# Reading a nanobody interface on a Carboxydothermus nucleotidyltransferase domain protein

The binder covers a mostly helical surface of a nucleotidyltransferase domain protein from Carboxydothermus. One helix there is rich in glutamates and also exposes a phenylalanine, while a second helical stretch and the loop after it add further hydrophobic side chains.

Target sequence: MVPYSEKDIIEQREWLKKRQKRQEEEQKILREEALSKAQEIAEFIREKYGVKDVYLFGSLADENAFFTPISDIDIFIAGKIEGSFFKLVAECVDLAVPFQVHIVLEEDAPASLVEKVYREGKKL

Starting design, a nanobody of 124 residues: QVQLVESGGGLVQAGDSLRLACAASGITISNYDMGWFRQAPGKEREYIARINRVIGYPYYADSVKGRYTISRDNAKNTAYLQMNSLKPEDTANYYCAANSKGLGTKDESYYDYWGQGTQVTVSS

Numbering is sequential along each chain and follows no antibody scheme. At the start, the binder's CDR2 loop lies over target residues E40, E43, F44, E47, D94 and L95, and its CDR3 loop reaches E33, K37, E40, P98 and F99. Every changed position below belongs to the binder. All structures and outcomes here come from a structure prediction model, and real binding could differ.

## 1. Position 50

The change is R to N at position 50 in CDR2, where the arginine forms a salt bridge with target E40. The predicted effect is strongly negative, and the model cannot place the variant reliably. Asparagine is short and neutral, so it probably lacks both the reach and the charge to pair with E40. The starting design stays the best so far.

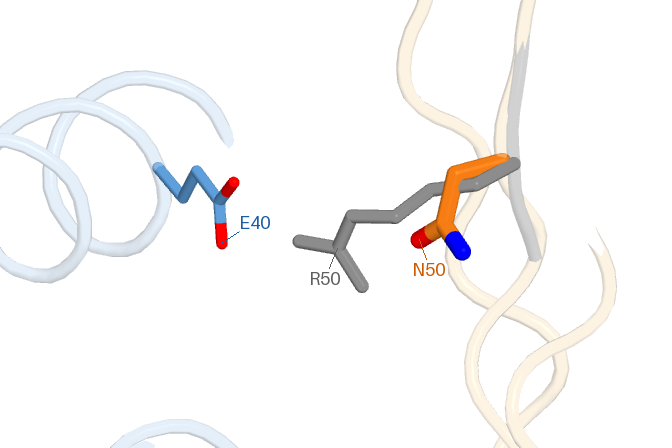
R to N at position 50 near target E40, laid onto the earlier pose, with the old side chain gray, the new one orange and target residues blue. Each close-up shows one of several predicted models, with close polar atoms joined by dashes; some don't hold up in repeat predictions, and the text doesn't count them.

## 2. Position 57

This variant has Y to V at position 57 in CDR2. The tyrosine rests against target F44 and hydrogen bonds to E47. The calculation heavily disfavors the change and finds no dependable binding arrangement. Valine is hydrophobic, but likely too small to replace a ring against F44. Y57 stays.

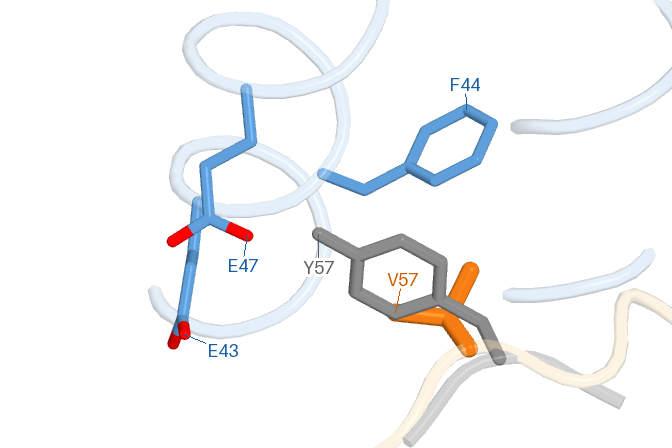
Y to V at position 57, laid onto the earlier pose, with target E43, F44 and E47.

## 3. Position 59

The change is Y to F at position 59 in CDR2. The tyrosine lies against target E40 and E43 and hydrogen bonds to the backbone of E40. The result is a predicted gain.

The phenylalanine gives up the hydrogen bond and sits against E40 and L95, while the backbone of binder G104 gains a hydrogen bond to target E33. Without its hydroxyl, the ring may settle more easily toward the hydrophobic leucine. This becomes the best design so far.

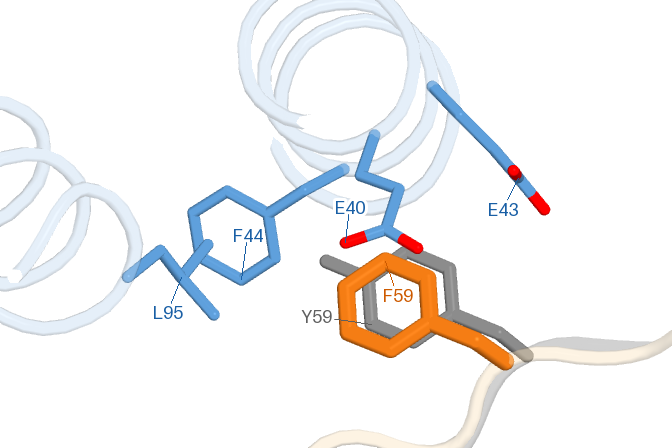
Y to F at position 59, with target E40, E43, F44 and L95.

## 4. Position 105

Next comes T to S at position 105 in CDR3, where the threonine now only grazes target E40. The variant is predicted to bind more weakly. Serine does hydrogen bond to E40, so the contacts do not explain the loss, and a new hydrogen bond is evidently no guarantee of improvement. T105 stays.

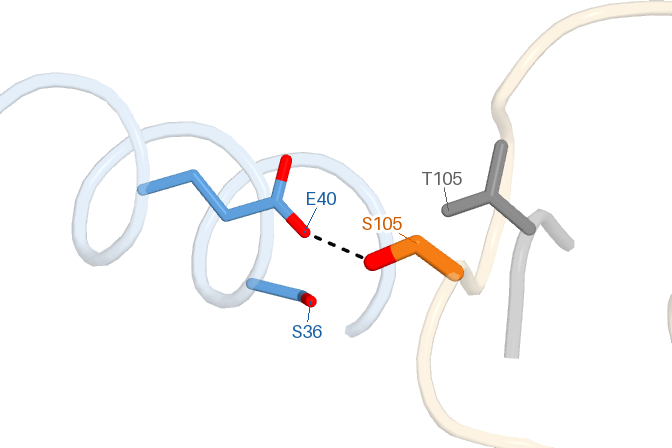
T to S at position 105, with target S36 and E40.

## 5. Positions 53, 59 and 105

This variant combines R to N at position 53 in CDR2, F to Y at position 59 and T to I at position 105. Beforehand, R53 brushes target V97, F59 lies against E40 and L95, and T105 grazes E40. The combination is inferior by the score.

N53 has no lasting contact, and I105 remains at the fringe of E40. Y59 regains its hydrogen bond to the E40 backbone and touches E40, E43 and L95. Restoring tyrosine may contribute to the loss, given variant 3, but the effects cannot be separated. None of these changes is kept.

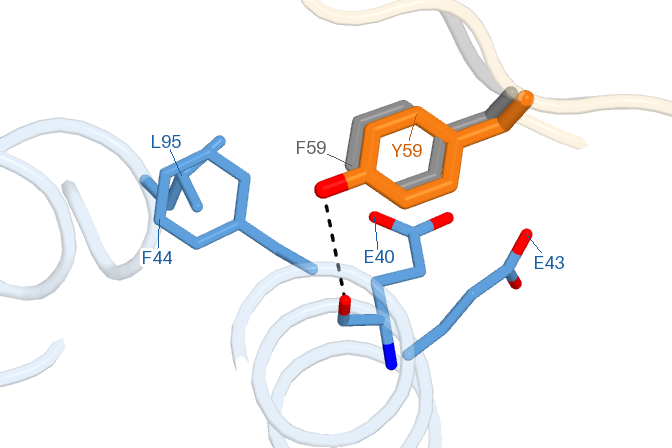
F to Y at position 59, with target E40, E43, F44 and L95.

## 6. Position 57

Here the change is Y to D at position 57, replacing the ring that meets target F44 and hydrogen bonds to E47. A large predicted loss follows, with no trustworthy placement of the binder. Aspartate probably leaves F44 uncovered, as valine would, and also brings negative charge toward the target's glutamates. Y57 is retained.

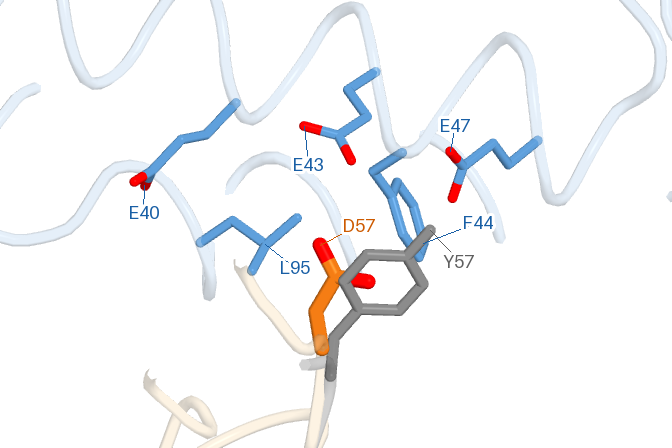
Y to D at position 57, laid onto the earlier pose, with target residues including E43, F44 and E47.

## 7. Position 59

The change is F to K at position 59, whose ring contacts target E40 and L95. This variant is predicted to bind far more weakly, and its position on the target is uncertain. Lysine might seem suited to an acidic helix, but this spot also borders L95 and appears to need a broad nonpolar side chain. F59 stays.

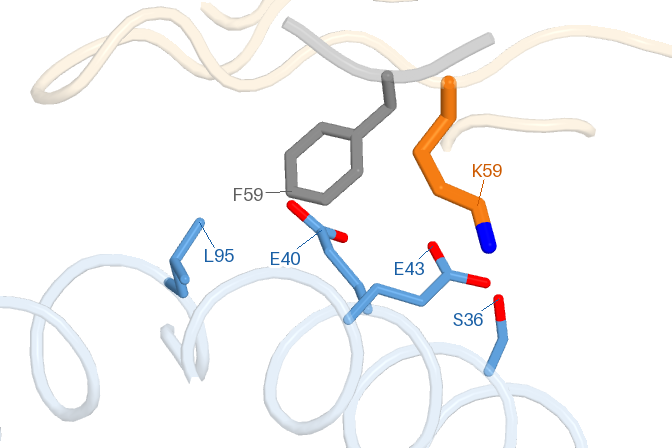
F to K at position 59, with target S36, E40, E43 and L95.

## 8. Positions 50, 59 and 106

The changes are R to P at position 50, F to I at position 59 and K to R at position 106 in CDR3. R50 pairs with target E40 while lying near the similarly charged K37. F59 contacts E40 and L95, and K106 skims S36 and E40.

The calculation strongly disfavors this set and yields no reliable complex. Proline removes the charge and may distort the backbone, and isoleucine removes the ring, but blame cannot be assigned to any one change. The design from variant 3 remains the best so far.

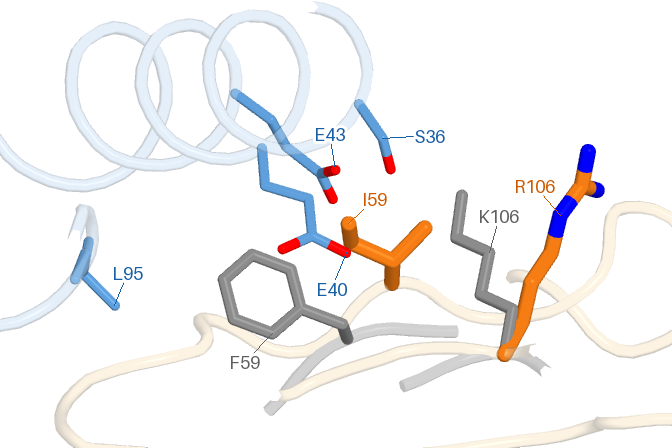
F to I at position 59 and K to R at position 106, laid onto the earlier pose, with target S36, E40, E43 and L95.

## 9. Position 54

This variant carries V to H at position 54 in CDR2, where valine sits against target D94. The predicted effect is positive. Histidine touches the same residue. A polar ring could be a more agreeable neighbor for aspartate, though the contacts show no clear cause. H54 joins F59 in the best design so far.

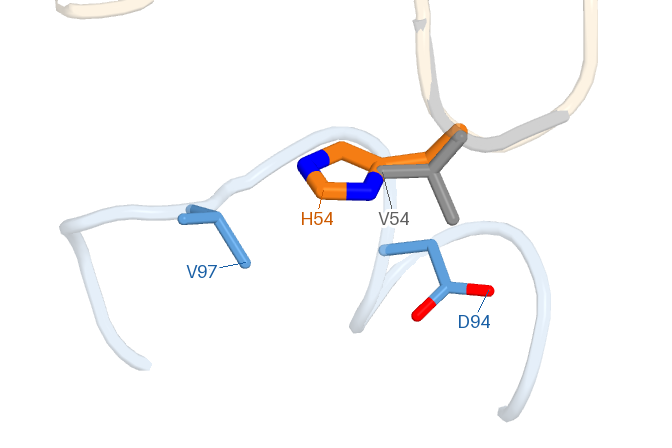
V to H at position 54, with target D94 and V97.

## 10. Position 105

The change is T to H at position 105, where threonine makes only slight contact with target E40. The outcome is a predicted loss.

Histidine merely skims S36 and E40. Elsewhere, binder Y110 gains a hydrogen bond to target E33, binder G104 loses its own, and binder R50 no longer sits close to target K37. In this setting, the larger side chain may shift CDR3 without finding a firm partner. T105 stays.

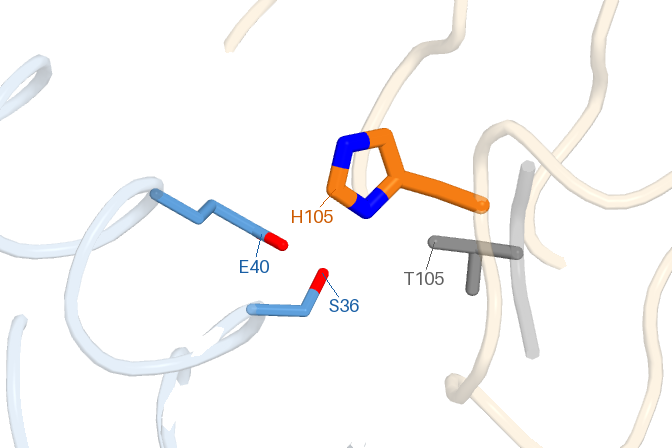
T to H at position 105, with target S36 and E40.

## 11. Positions 55, 59 and 103

This variant joins I to F at position 55 in CDR2, F to Y at position 59 and L to M at position 103 in CDR3. I55 nestles against target F44, D94 and L95, F59 against E40 and L95, and L103 against E33, P98 and F99.

It is far inferior by the score, and the model settles on no convincing arrangement. Reshaping several nonpolar contacts at once may spoil the fit, although the individual effects are unknown. All these changes are dropped.

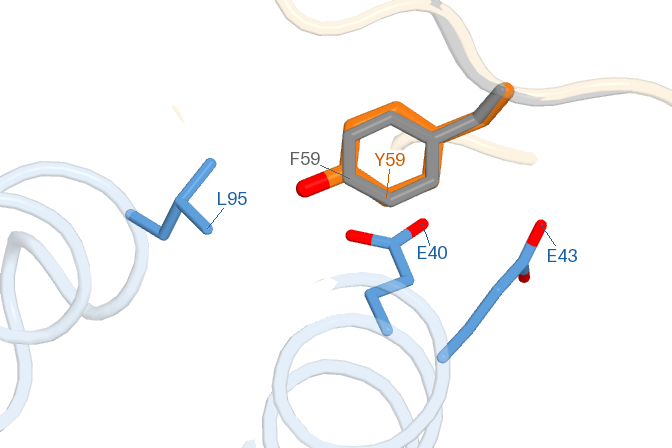
F to Y at position 59, laid onto the earlier pose, with target E40, E43 and L95.

## 12. Positions 50, 57 and 105

The changes are R to K at position 50, Y to F at position 57 and T to H at position 105. R50 pairs with target E40 close to K37, Y57 meets F44 and hydrogen bonds to E47, and T105 grazes E40. This variant is predicted to bind more tightly.

K50 keeps the salt bridge without the close approach to K37. F57 lies along F44, E47 and K48, and H105 rests on E40 and hydrogen bonds to E43. Binder F59 adds contacts with target E43 and F44. In exchange, binder D33 comes near the similarly charged target E40, binder L103 leaves target F99, and binder G104 loses its bond to target E33.

The charge at 50 and the ring at 57 both survive, which may be why these positions accept the changes. Histidine at 105 was disfavored alone, so its value may depend on its neighbors. No single change can be credited, and all are carried into the new best design so far.

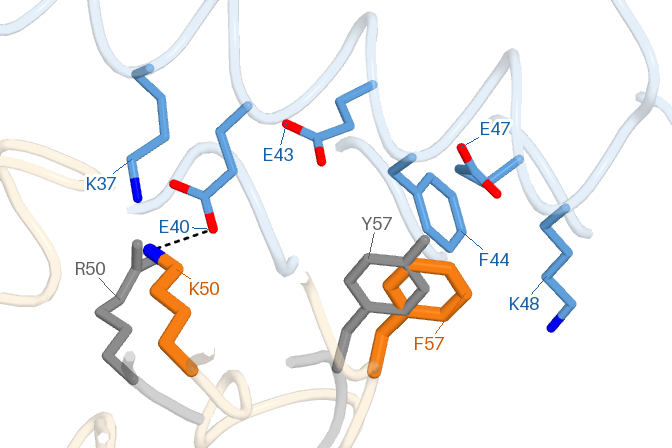
Y to F at position 57 and R to K at position 50, with target K37, E40, E43, F44, E47 and K48.

## 13. Position 56

The change is G to N at position 56, a CDR2 residue with no persistent target contact. The predicted effect is neutral. Asparagine does not engage the target either, which probably explains the indifference. G56 stays.

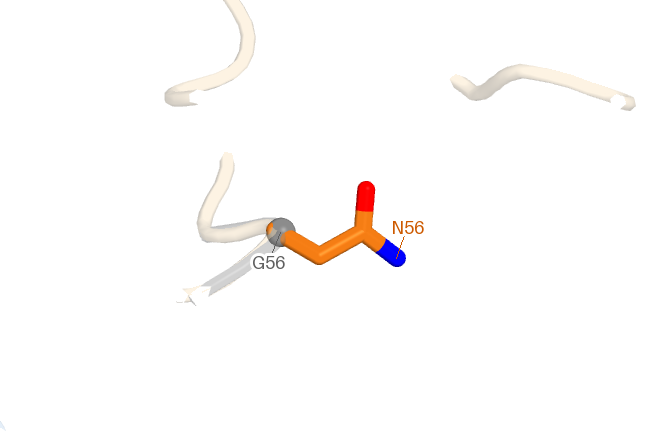
G to N at position 56, with no target residue close enough to be drawn.

## 14. Position 31

This variant has N to T at position 31 in CDR1, where asparagine makes no stable contact with the target. It is about level by the score. Threonine likewise finds no partner, suggesting that the position lies outside the interface. N31 stays.

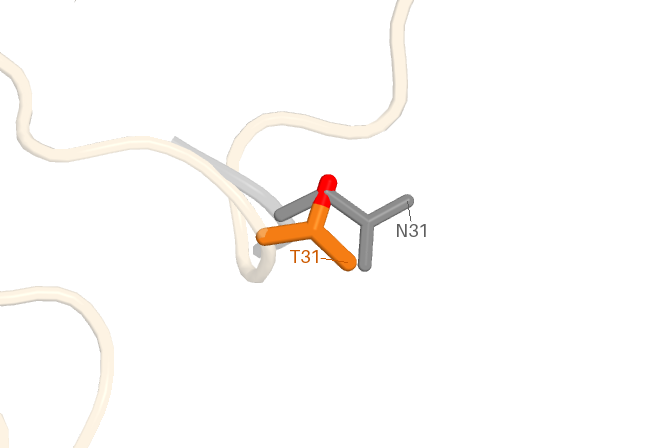
N to T at position 31, with no target residue close enough to be drawn.

## 15. Position 59

The change is F to Y at position 59, whose ring now touches target E40, E43, F44 and L95. The calculation disfavors it.

Tyrosine hydrogen bonds to the E40 backbone and still touches E40 and E43, but leaves F44 and L95. Binder K65 gains a salt bridge with target E43. Meanwhile, the binder's I55 loses target D94, its F57 loses K48, and its G104 loses a backbone hydrogen bond to S36. As in variant 3, the hydroxyl seems to hold the ring in a less favorable position. F59 is kept.

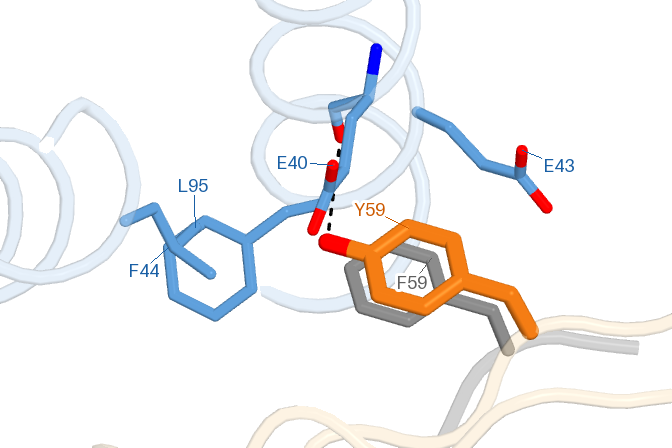
F to Y at position 59, with target E40, E43, F44 and L95.

## 16. Position 54

Here the change is H to V at position 54, where histidine lies against target D94. The prediction is essentially unchanged, and valine makes the same contact. The advantage of histidine in variant 9 therefore does not show up in this background, and the contacts do not say why. H54 stays.

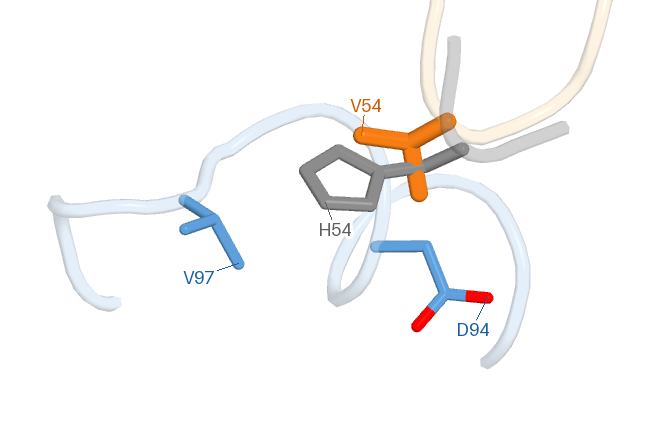
H to V at position 54, with target D94 and V97.

## 17. Positions 57, 59 and 110

The changes are F to P at position 57, F to H at position 59 and Y to R at position 110 in CDR3. F57 contacts target F44, E47 and K48, and F59 contacts E40, E43, F44 and L95. Y110 leans on target E33 and hydrogen bonds to it.

The predicted effect is strongly negative, leaving the binder without a credible placement. Losing both phenylalanines around target F44 is a plausible cause, but the change at 110 could matter too. None is kept.

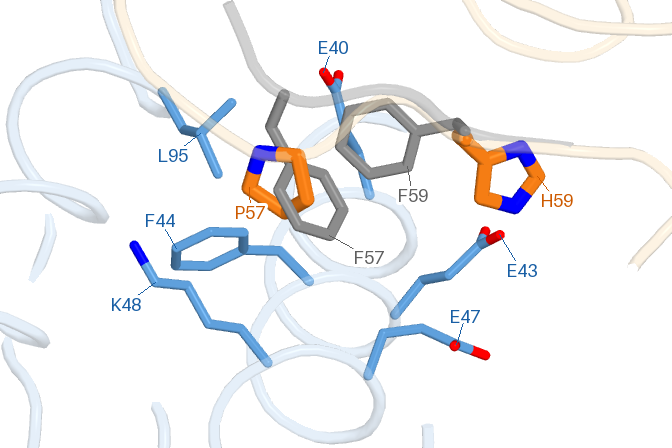
F to H at position 59 and F to P at position 57, laid onto the earlier pose, with target E40, E43, F44, E47, K48 and L95.

## What this target wants from a binder

The best design overall is variant 12, which differs from the start by K50, H54, F57, F59 and H105. The calculation favors it over the start by a wide margin and models its interface with confidence.

Final sequence: QVQLVESGGGLVQAGDSLRLACAASGITISNYDMGWFRQAPGKEREYIAKINRHIGFPFYADSVKGRYTISRDNAKNTAYLQMNSLKPEDTANYYCAANSKGLGHKDESYYDYWGQGTQVTVSS

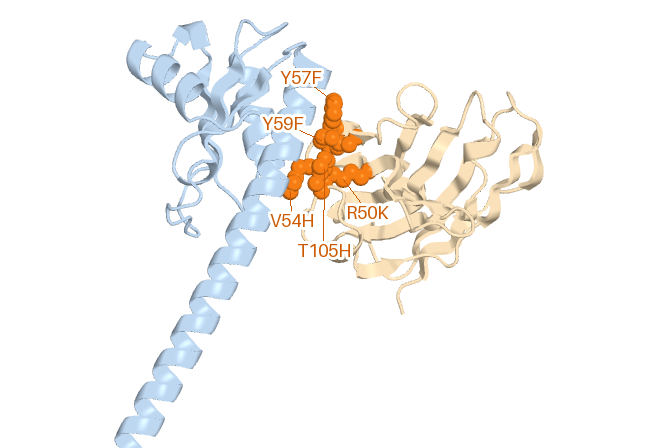
The final complex, with the target pale blue, the binder pale orange and side chains that differ from the start as orange spheres.

The predictions favor nonpolar cover for target F44 and L95, supplied chiefly by binder positions 55, 57 and 59. Position 57 suits an aromatic ring, either tyrosine or phenylalanine, and position 59 prefers phenylalanine even at the cost of a hydrogen bond. They also favor a long, positively charged side chain at position 50 to pair with target E40.

Around this core, the binder's H105 and K106 engage target E43, and its framework K65 pairs with E47. Binder L103 covers target E33 and P98, binder Y110 holds E33, and the backbones of binder G102 and G104 bond to target K37 and S36. The separate worth of these contacts is not established, and histidine at 105 is favored only alongside K50 and F57. Position 54 accepts histidine or valine, while the changes tried at 31 and 56 make little difference.

The predictions argue against a short neutral residue at 50, a small or acidic residue at 57, and lysine or tyrosine at 59.